Student: The target is a bacterial EndoU nuclease domain-containing protein from Lachnospiraceae: MLETSYGKSTLNSLKNTENFTDSAIEHIFEGQVNARGKAVGYHYKGIEGTSGNVIPGTESSVNNIGVYKAQVEVNGIPKTANGGFSTFYSKNLSPQQVVDAINEAYSNCELKLGTRNTYQGVANNGMKIDMFLDQSGKIISAFPEE

The starting binder is an antibody Fv: VH: EVQLVQSGAEVKKPGASVKVSCKASGYTFTVFNLYWVRQAPGQGLEWIGEIDPENGKTNFNEKFKSRATLTVDTSTSTAYLELSSLRSEDTAVYYCARAGKDPYWGQGTLVTVSS VL: DIQMTQSPSSLSASVGDRVTITCKASQNIFRMVAWFQQKPGKAPKGLIRSANSLSSGVPSRFSGSGSGTDFTLTISSLQPEDFATYYCQQRYSNLKTFGQGTKVEIK

The predicted pose of the binder on its target:
Amino acid sequence: MLETSYGKSTLNSLKNTENFTDSAIEHIFEGQVNARGKAVGYHYKGIEGTSGNVIPGTESSVNNIGVYKAQVEVNGIPKTANGGFSTFYSKNLSPQQVVDAINEAYSNCELKLGTRNTYQGVANNGMKIDMFLDQSGKIISAFPEE
Amino acid sequence: EVQLVQSGAEVKKPGASVKVSCKASGYTFTVFNLYWVRQAPGQGLEWIGEIDPENGKTNFNEKFKSRATLTVDTSTSTAYLELSSLRSEDTAVYYCARAGKDPYWGQGTLVTVSS
Amino acid sequence: DIQMTQSPSSLSASVGDRVTITCKASQNIFRMVAWFQQKPGKAPKGLIRSANSLSSGVPSRFSGSGSGTDFTLTISSLQPEDFATYYCQQRYSNLKTFGQGTKVEIK
């Protein structure tokens, strides 16, 4: 099975990103280190040269739509939230297909039951996507639910 | 094709309880929340509450919270609304509906509360 | 509670007319509004989610717009099957309130 790898410039050519904050693409596809020095984000493996990396040997098996989890680091800083884990979009999706799925979920998102500030929608393929939104309603982060 | 099929009409006396079922088919039951809406004769739509079938978590309109129970049976892909301490003003058509981009509605269940 | 106020409560229109229905939220709900169509004796049918996203199978003459507190459902050329009651609903908060409805009647 061939795994497709994408150059980092692919992120600059993504379409339909008007619902995303300026930094959301970086947050999702590369991860970030926030102002408190914490590693955050990184939900797609397949972009070359990202600040985010999967810690070897930590990938889970995939579910029926290809979603998995793995421990991550960003710029060498291990993520500490959620046991160090991020959930990942299927390796079979291109970066544009990930953006398209997020927009599909965004079109039907609602406050996730039992949370104060997490919104959840469902993409056309049935993938649940959890999102954090800014005060204008734009996507700060979007990650698949396992 | 997605279908939500509800149980039949009910006639109840004040103070009784009613349990309305909503059997889902044509999709993976646990992926979408189900919510319940009622409509009194000649009136608009009133949201009652919702349930996440994957984990059983619920949320309610405060008006109904003390009298309404939402449950699911994932083995039969069926959701239930139970409403207790019925009053005449609870006479309405009760609908189940699926959340998501393409919302689907059950056919409705008339509950009549009369002495 | 977030109140959803529809205008008008009813309207009369002819086949081919452009119909506009508005819905105002009592607070900012961003784009988290849905629109439904209901014919007498029938369950409601979903038309639009997230202010402007058409549900599958909904004719393109239906469109939605708005953000913040003010939202609009537009039918660009009214057809005989469009005479119905229309509801908006906010889906931003836990209490997913409906507007009071707008009845569209034949002139």

How does it sit?

Tutor: Every structure and binding outcome here is a computational prediction, not a measurement. Residues are numbered sequentially along each chain; HC and LC mark the binder's heavy and light chains.

HC V31 and F32 rest on target V122, while HC E54 forms a salt bridge with target K128. LC F30 covers the target's Q135 to G137. LC R49, R91 and K96 gather around target E110.

Student: What's the binding outcome of HC V31F/LC S53P?

Tutor: A large predicted reduction. In the parent, our best design so far, HC V31 sits against target V122 and G126, and LC S53 grazes target S107. The candidate has no reliable pose. Phenylalanine may crowd the site, or proline may distort CDR-L2.

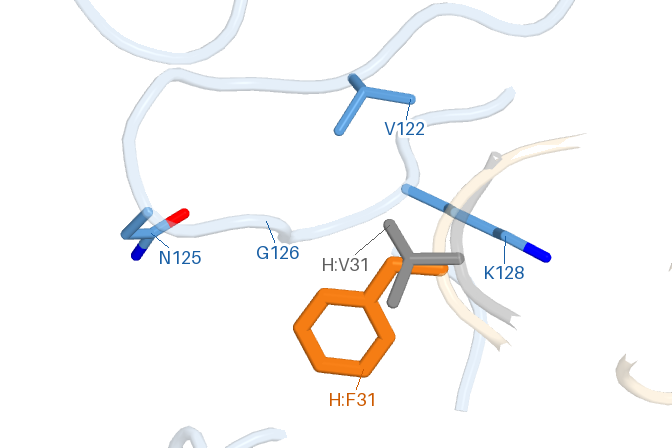
HC V31F, with the old side chain gray, the new one orange, and target V122, G126 and K128 blue. Throughout, dashed lines are the polar contacts of just the one model drawn; the text goes by what most predictions agree on, which may be fewer bonds.

Student: How does HC A99P/LC F30W affect recognition?

Tutor: Predicted recognition looks essentially the same, so the parent stays. Proline in CDR-H3 leans more fully on target E110. Tryptophan in CDR-L1 keeps phenylalanine's contacts, reaches target Y119 and L133, and hydrogen-bonds to the Q135 backbone. Extra contact need not bring a benefit.

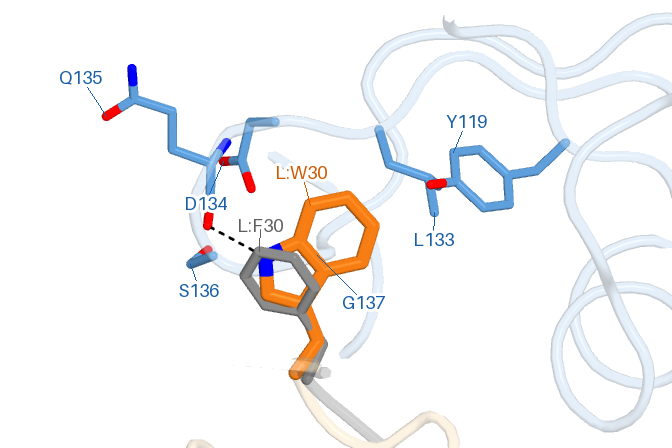
LC F30W with target Y119, L133 and Q135.

Student: Is binding worse or better with LC R31Y?

Tutor: Neither, as modelled. This CDR-L1 position trades a hydrogen bond to target N19 for packing on target Y106 and a bond to its backbone, apparently an even exchange.

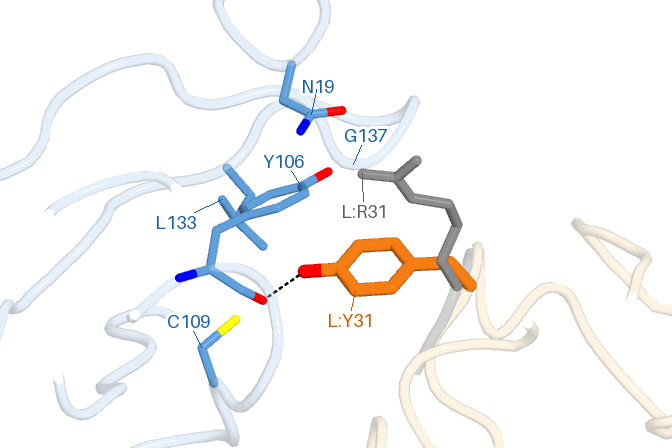
LC R31Y with target N19 and Y106.

Student: Does HC E50L/LC R91N weaken binding?

Tutor: Yes, it is predicted to, severely, leaving no dependable pose. HC E50 lies on target L113, near the like-charged E110, so removing its charge might seem helpful. But LC R91 salt-bridges that same E110, which asparagine cannot do. Either mutation could be responsible.

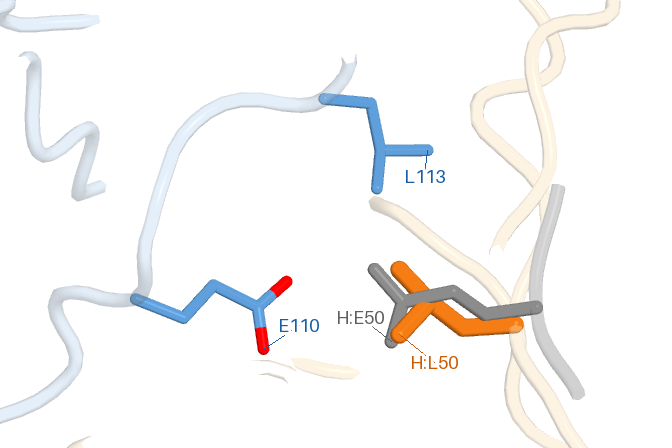
HC E50L with target E110 and L113.

Student: Does LC S55E tend to improve or spoil binding?

Tutor: It is predicted to improve it, and this candidate becomes the parent. Neither residue at this CDR-L2 position contacts the target steadily. Elsewhere, HC Y35 gains packing on target E110, LC R49 shifts its hydrogen bond from target N108 to S107, and LC R49 and R91 lose their salt bridges. These changes don't readily explain the gain.

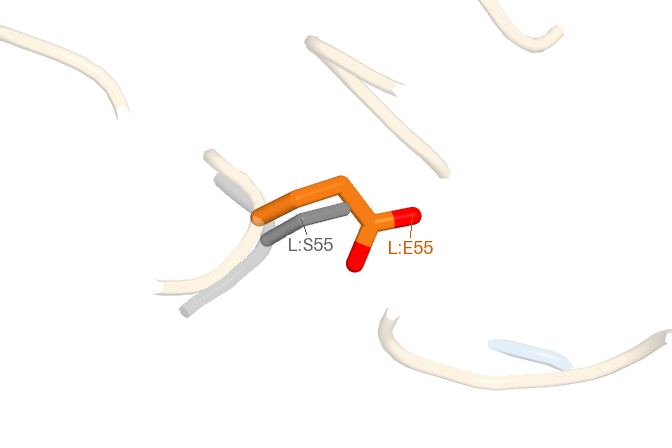
LC S55E, with no target residue close enough to draw.

Student: What's the outcome of HC Y35K/G100R?

Tutor: A reduction in computed binding. Lysine replaces tyrosine's hydrogen bond and packing on target E110 with a salt bridge. Arginine reaches target N108 and hydrogen-bonds to Q120, whereas glycine hardly makes contact. Perhaps burying the new charges costs more than they return.

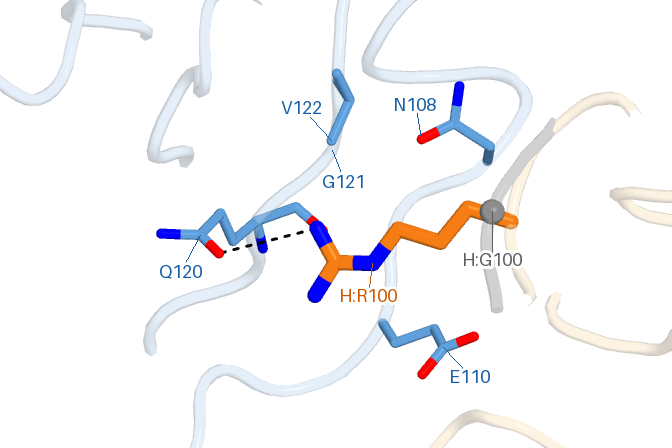
HC G100R with target N108, E110 and Q120.

Student: Could you help me understand the effect of HC G100D/LC N94S?

Tutor: Predicted recognition suffers badly, and the pose becomes uncertain. In the parent, HC G100 skims target N108 and E110, and LC N94 skims target L111. Aspartate might repel target E110 or strain CDR-H3, but its effect isn't isolated.

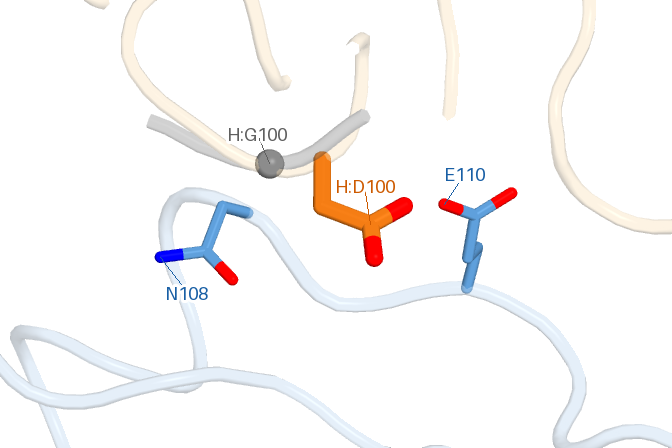
HC G100D with target N108 and E110.

Student: Is binding worse or better with LC S50Y/R91I?

Tutor: Far worse, by prediction, with no trustworthy placement. The parent's serine fits against target S107 and its arginine against target E110. Tyrosine may be too bulky, and isoleucine removes a positive charge beside an acid.

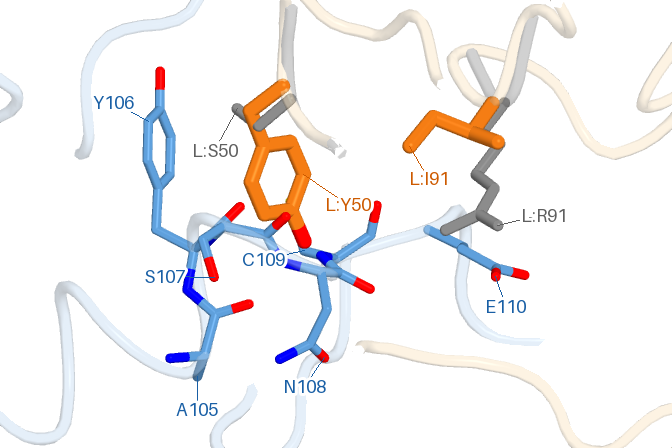
LC S50Y/R91I laid onto the parent's pose, with target Y106, S107 and E110.

Student: Does LC R49H weaken binding?

Tutor: Yes, predicted binding falls sharply. This framework arginine lies along target S107 and N108, hydrogen-bonding to S107. With histidine no convincing pose emerges; its short, rigid ring may fit this helix poorly.

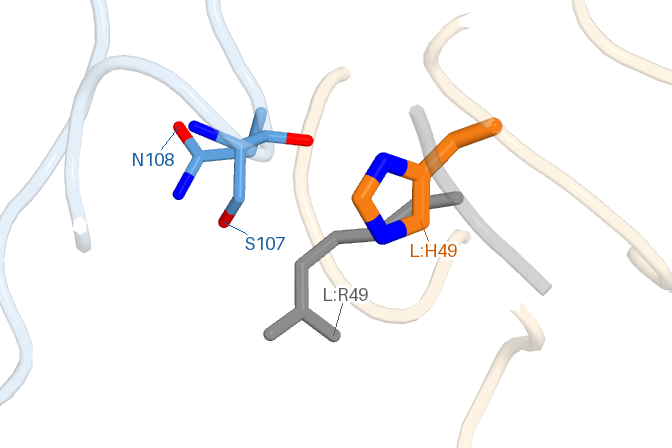
LC R49H with target S107 and N108.

Student: Would HC K57S/LC R49Q improve or spoil binding?

Tutor: It is expected to spoil it. Serine keeps lysine's contact with target L113. Glutamine still meets target N108 but loses arginine's hold on S107, and HC Y35 stops packing on target E110. Those losses may contribute.

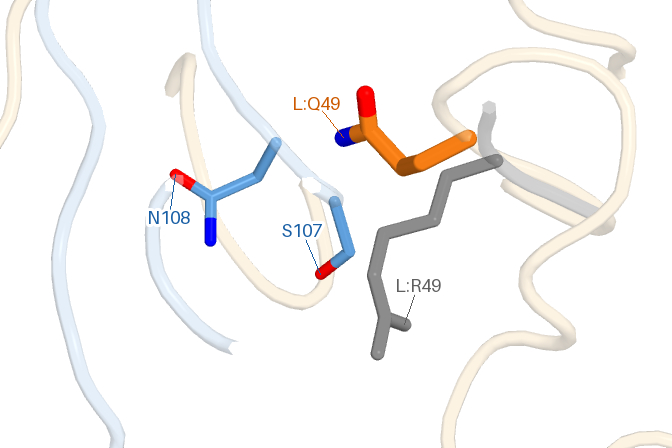
LC R49Q with target S107 and N108.

Student: What's the binding outcome of HC E54S/LC Y92L?

Tutor: A predicted improvement, and both mutations carry forward. Serine in CDR-H2 exchanges the salt bridge to target K128 for a hydrogen bond, plausibly easing repulsion from target E145. Leucine in CDR-L3 settles on target Y119, which tyrosine only brushes. LC R91 also regains its salt bridge. Neither mutation can take sole credit.

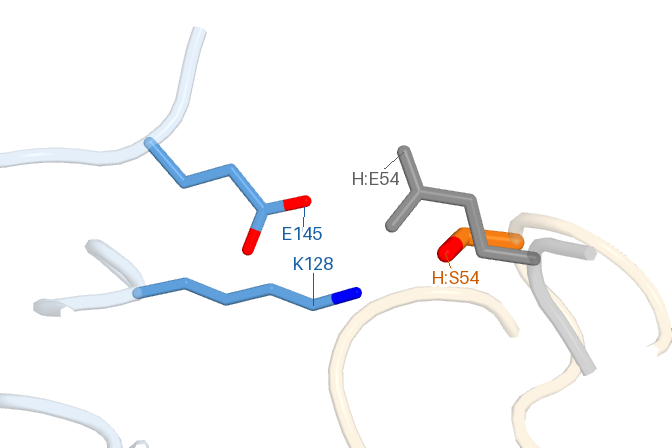
HC E54S with target K128 and E145.

Student: What does LC R49N/N94V do to recognition?

Tutor: It looks essentially the same in the prediction, so the parent stays. Asparagine loses the hydrogen bond to target S107, while valine, like its predecessor, only grazes target L111. HC N59 gains contact with target L113, possibly compensating. So LC R49 is replaceable in at least this setting.

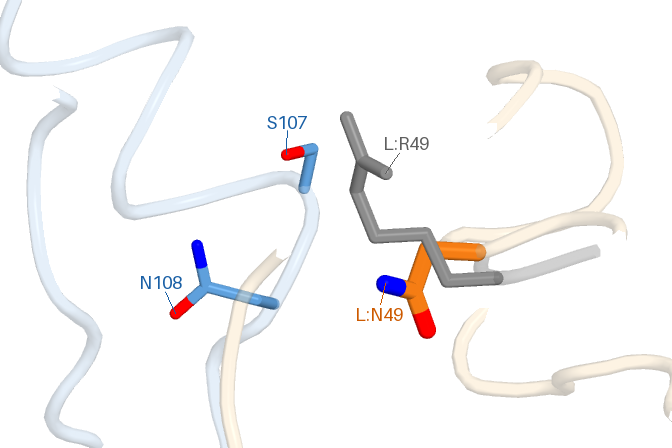
LC R49N with target S107 and N108.

Student: Is binding worse or better with HC V31I/K101P?

Tutor: Better, as computed, making this the parent. Isoleucine keeps valine's contact with target V122 but not G126. Proline nestles against target N108, which lysine by now scarcely reaches, and may stiffen CDR-H3. The pair wins even though HC D52 and S54 lose their bonds to target K128.

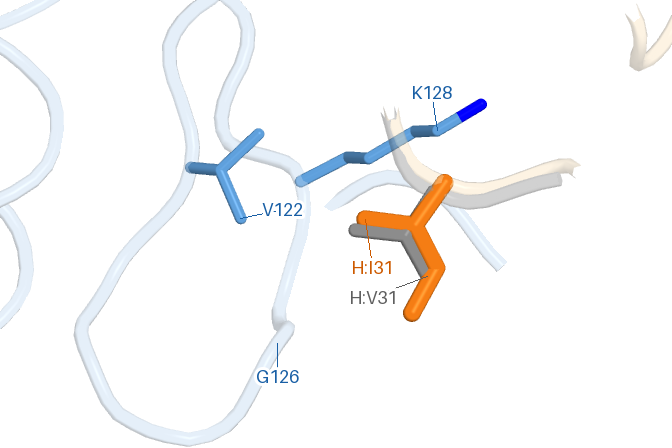
HC V31I with target V122, G126 and K128.

Student: Does LC S50F/K96Y weaken binding?

Tutor: Yes, modelled binding drops greatly. Phenylalanine adds target Y106 to serine's contact with S107. Tyrosine still lies against target E110, but offers a hydrogen bond instead of lysine's salt bridge. Lost charge pairing, added bulk or both may be the cause.

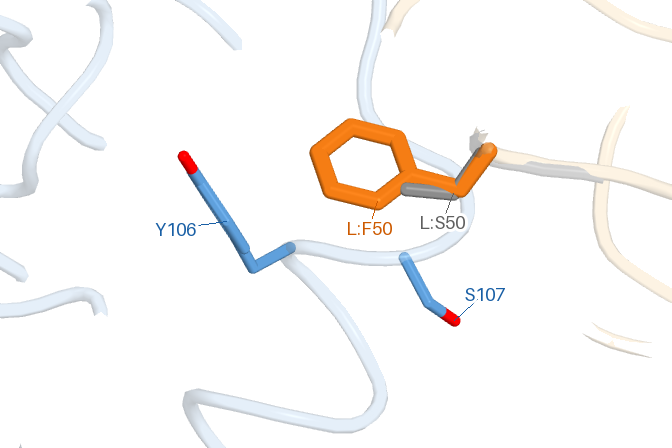
LC S50F with target Y106 and S107.

Student: Does LC R91K/N94L tend to improve or spoil binding?

Tutor: It improves predicted binding, and both mutations are kept. Lysine preserves the salt bridge to target E110 and also packs against it. Leucine turns a glancing touch on target L111 into hydrophobic packing. HC Y35 and N59 gain packing too, suggesting a closer fit.

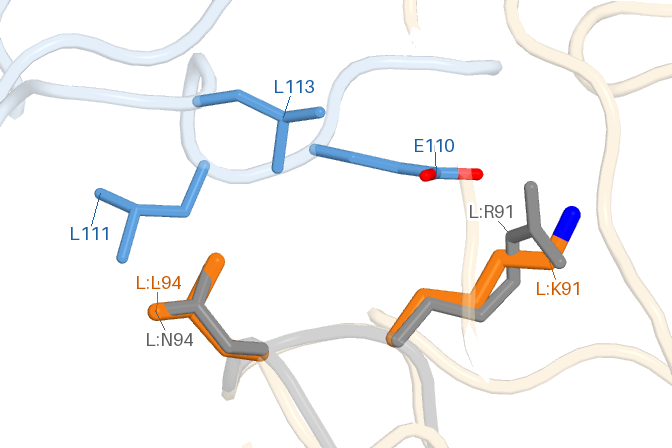
LC R91K/N94L with target E110, L111 and L113.

Student: How does LC F30L/R31F affect recognition?

Tutor: The prediction shows no meaningful shift, so neither is kept. Leucine retains only S136 from the target's Q135 to G137 stretch. The new phenylalanine meets target Y106, where arginine has no steady partner. Gain and loss may cancel.

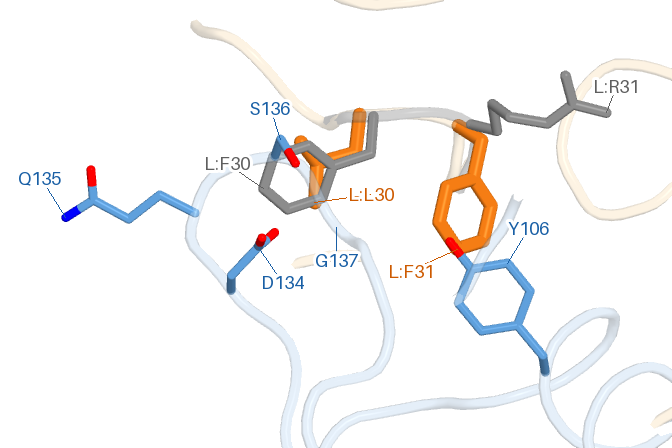
LC F30L/R31F with target Y106, Q135, S136 and G137.

Student: Which design is best overall?

Tutor: The one carrying HC V31I/E54S/K101P and LC S55E/R91K/Y92L/N94L. It has a confidently modelled interface and is predicted to bind far better than the start.

Its sequence is: VH: EVQLVQSGAEVKKPGASVKVSCKASGYTFTIFNLYWVRQAPGQGLEWIGEIDPSNGKTNFNEKFKSRATLTVDTSTSTAYLELSSLRSEDTAVYYCARAGPDPYWGQGTLVTVSS VL: DIQMTQSPSSLSASVGDRVTITCKASQNIFRMVAWFQQKPGKAPKGLIRSANSLESGVPSRFSGSGSGTDFTLTISSLQPEDFATYYCQQKLSLLKTFGQGTKVEIK

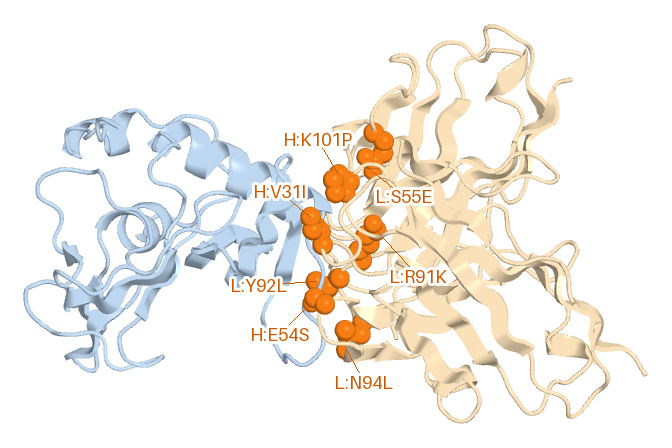
The final complex, with the target pale blue, the binder pale orange and the mutated side chains as orange spheres.

Student: What does this target want from a binder?

Tutor: The predictions favor surrounding target E110 with positive charges at LC 91 and 96 and a hydrogen-bonding tyrosine at HC 35. Around that centre they favor moderate nonpolar side chains: LC L92 on target Y119, LC L94 on target L111, HC I31 on target V122 and HC P101 on target N108. They also favor neutral serine at HC 54 and, for unclear reasons, glutamate at LC 55. LC 30 and 31 tolerate change.

They disfavor histidine at LC 49, where arginine bonds to target S107. Candidates also fare poorly with aromatics at HC 31 or LC 50, charges at HC 100, or uncharged residues at LC 91 or 96. Most of these mutations come in pairs, so their individual effects remain inferences.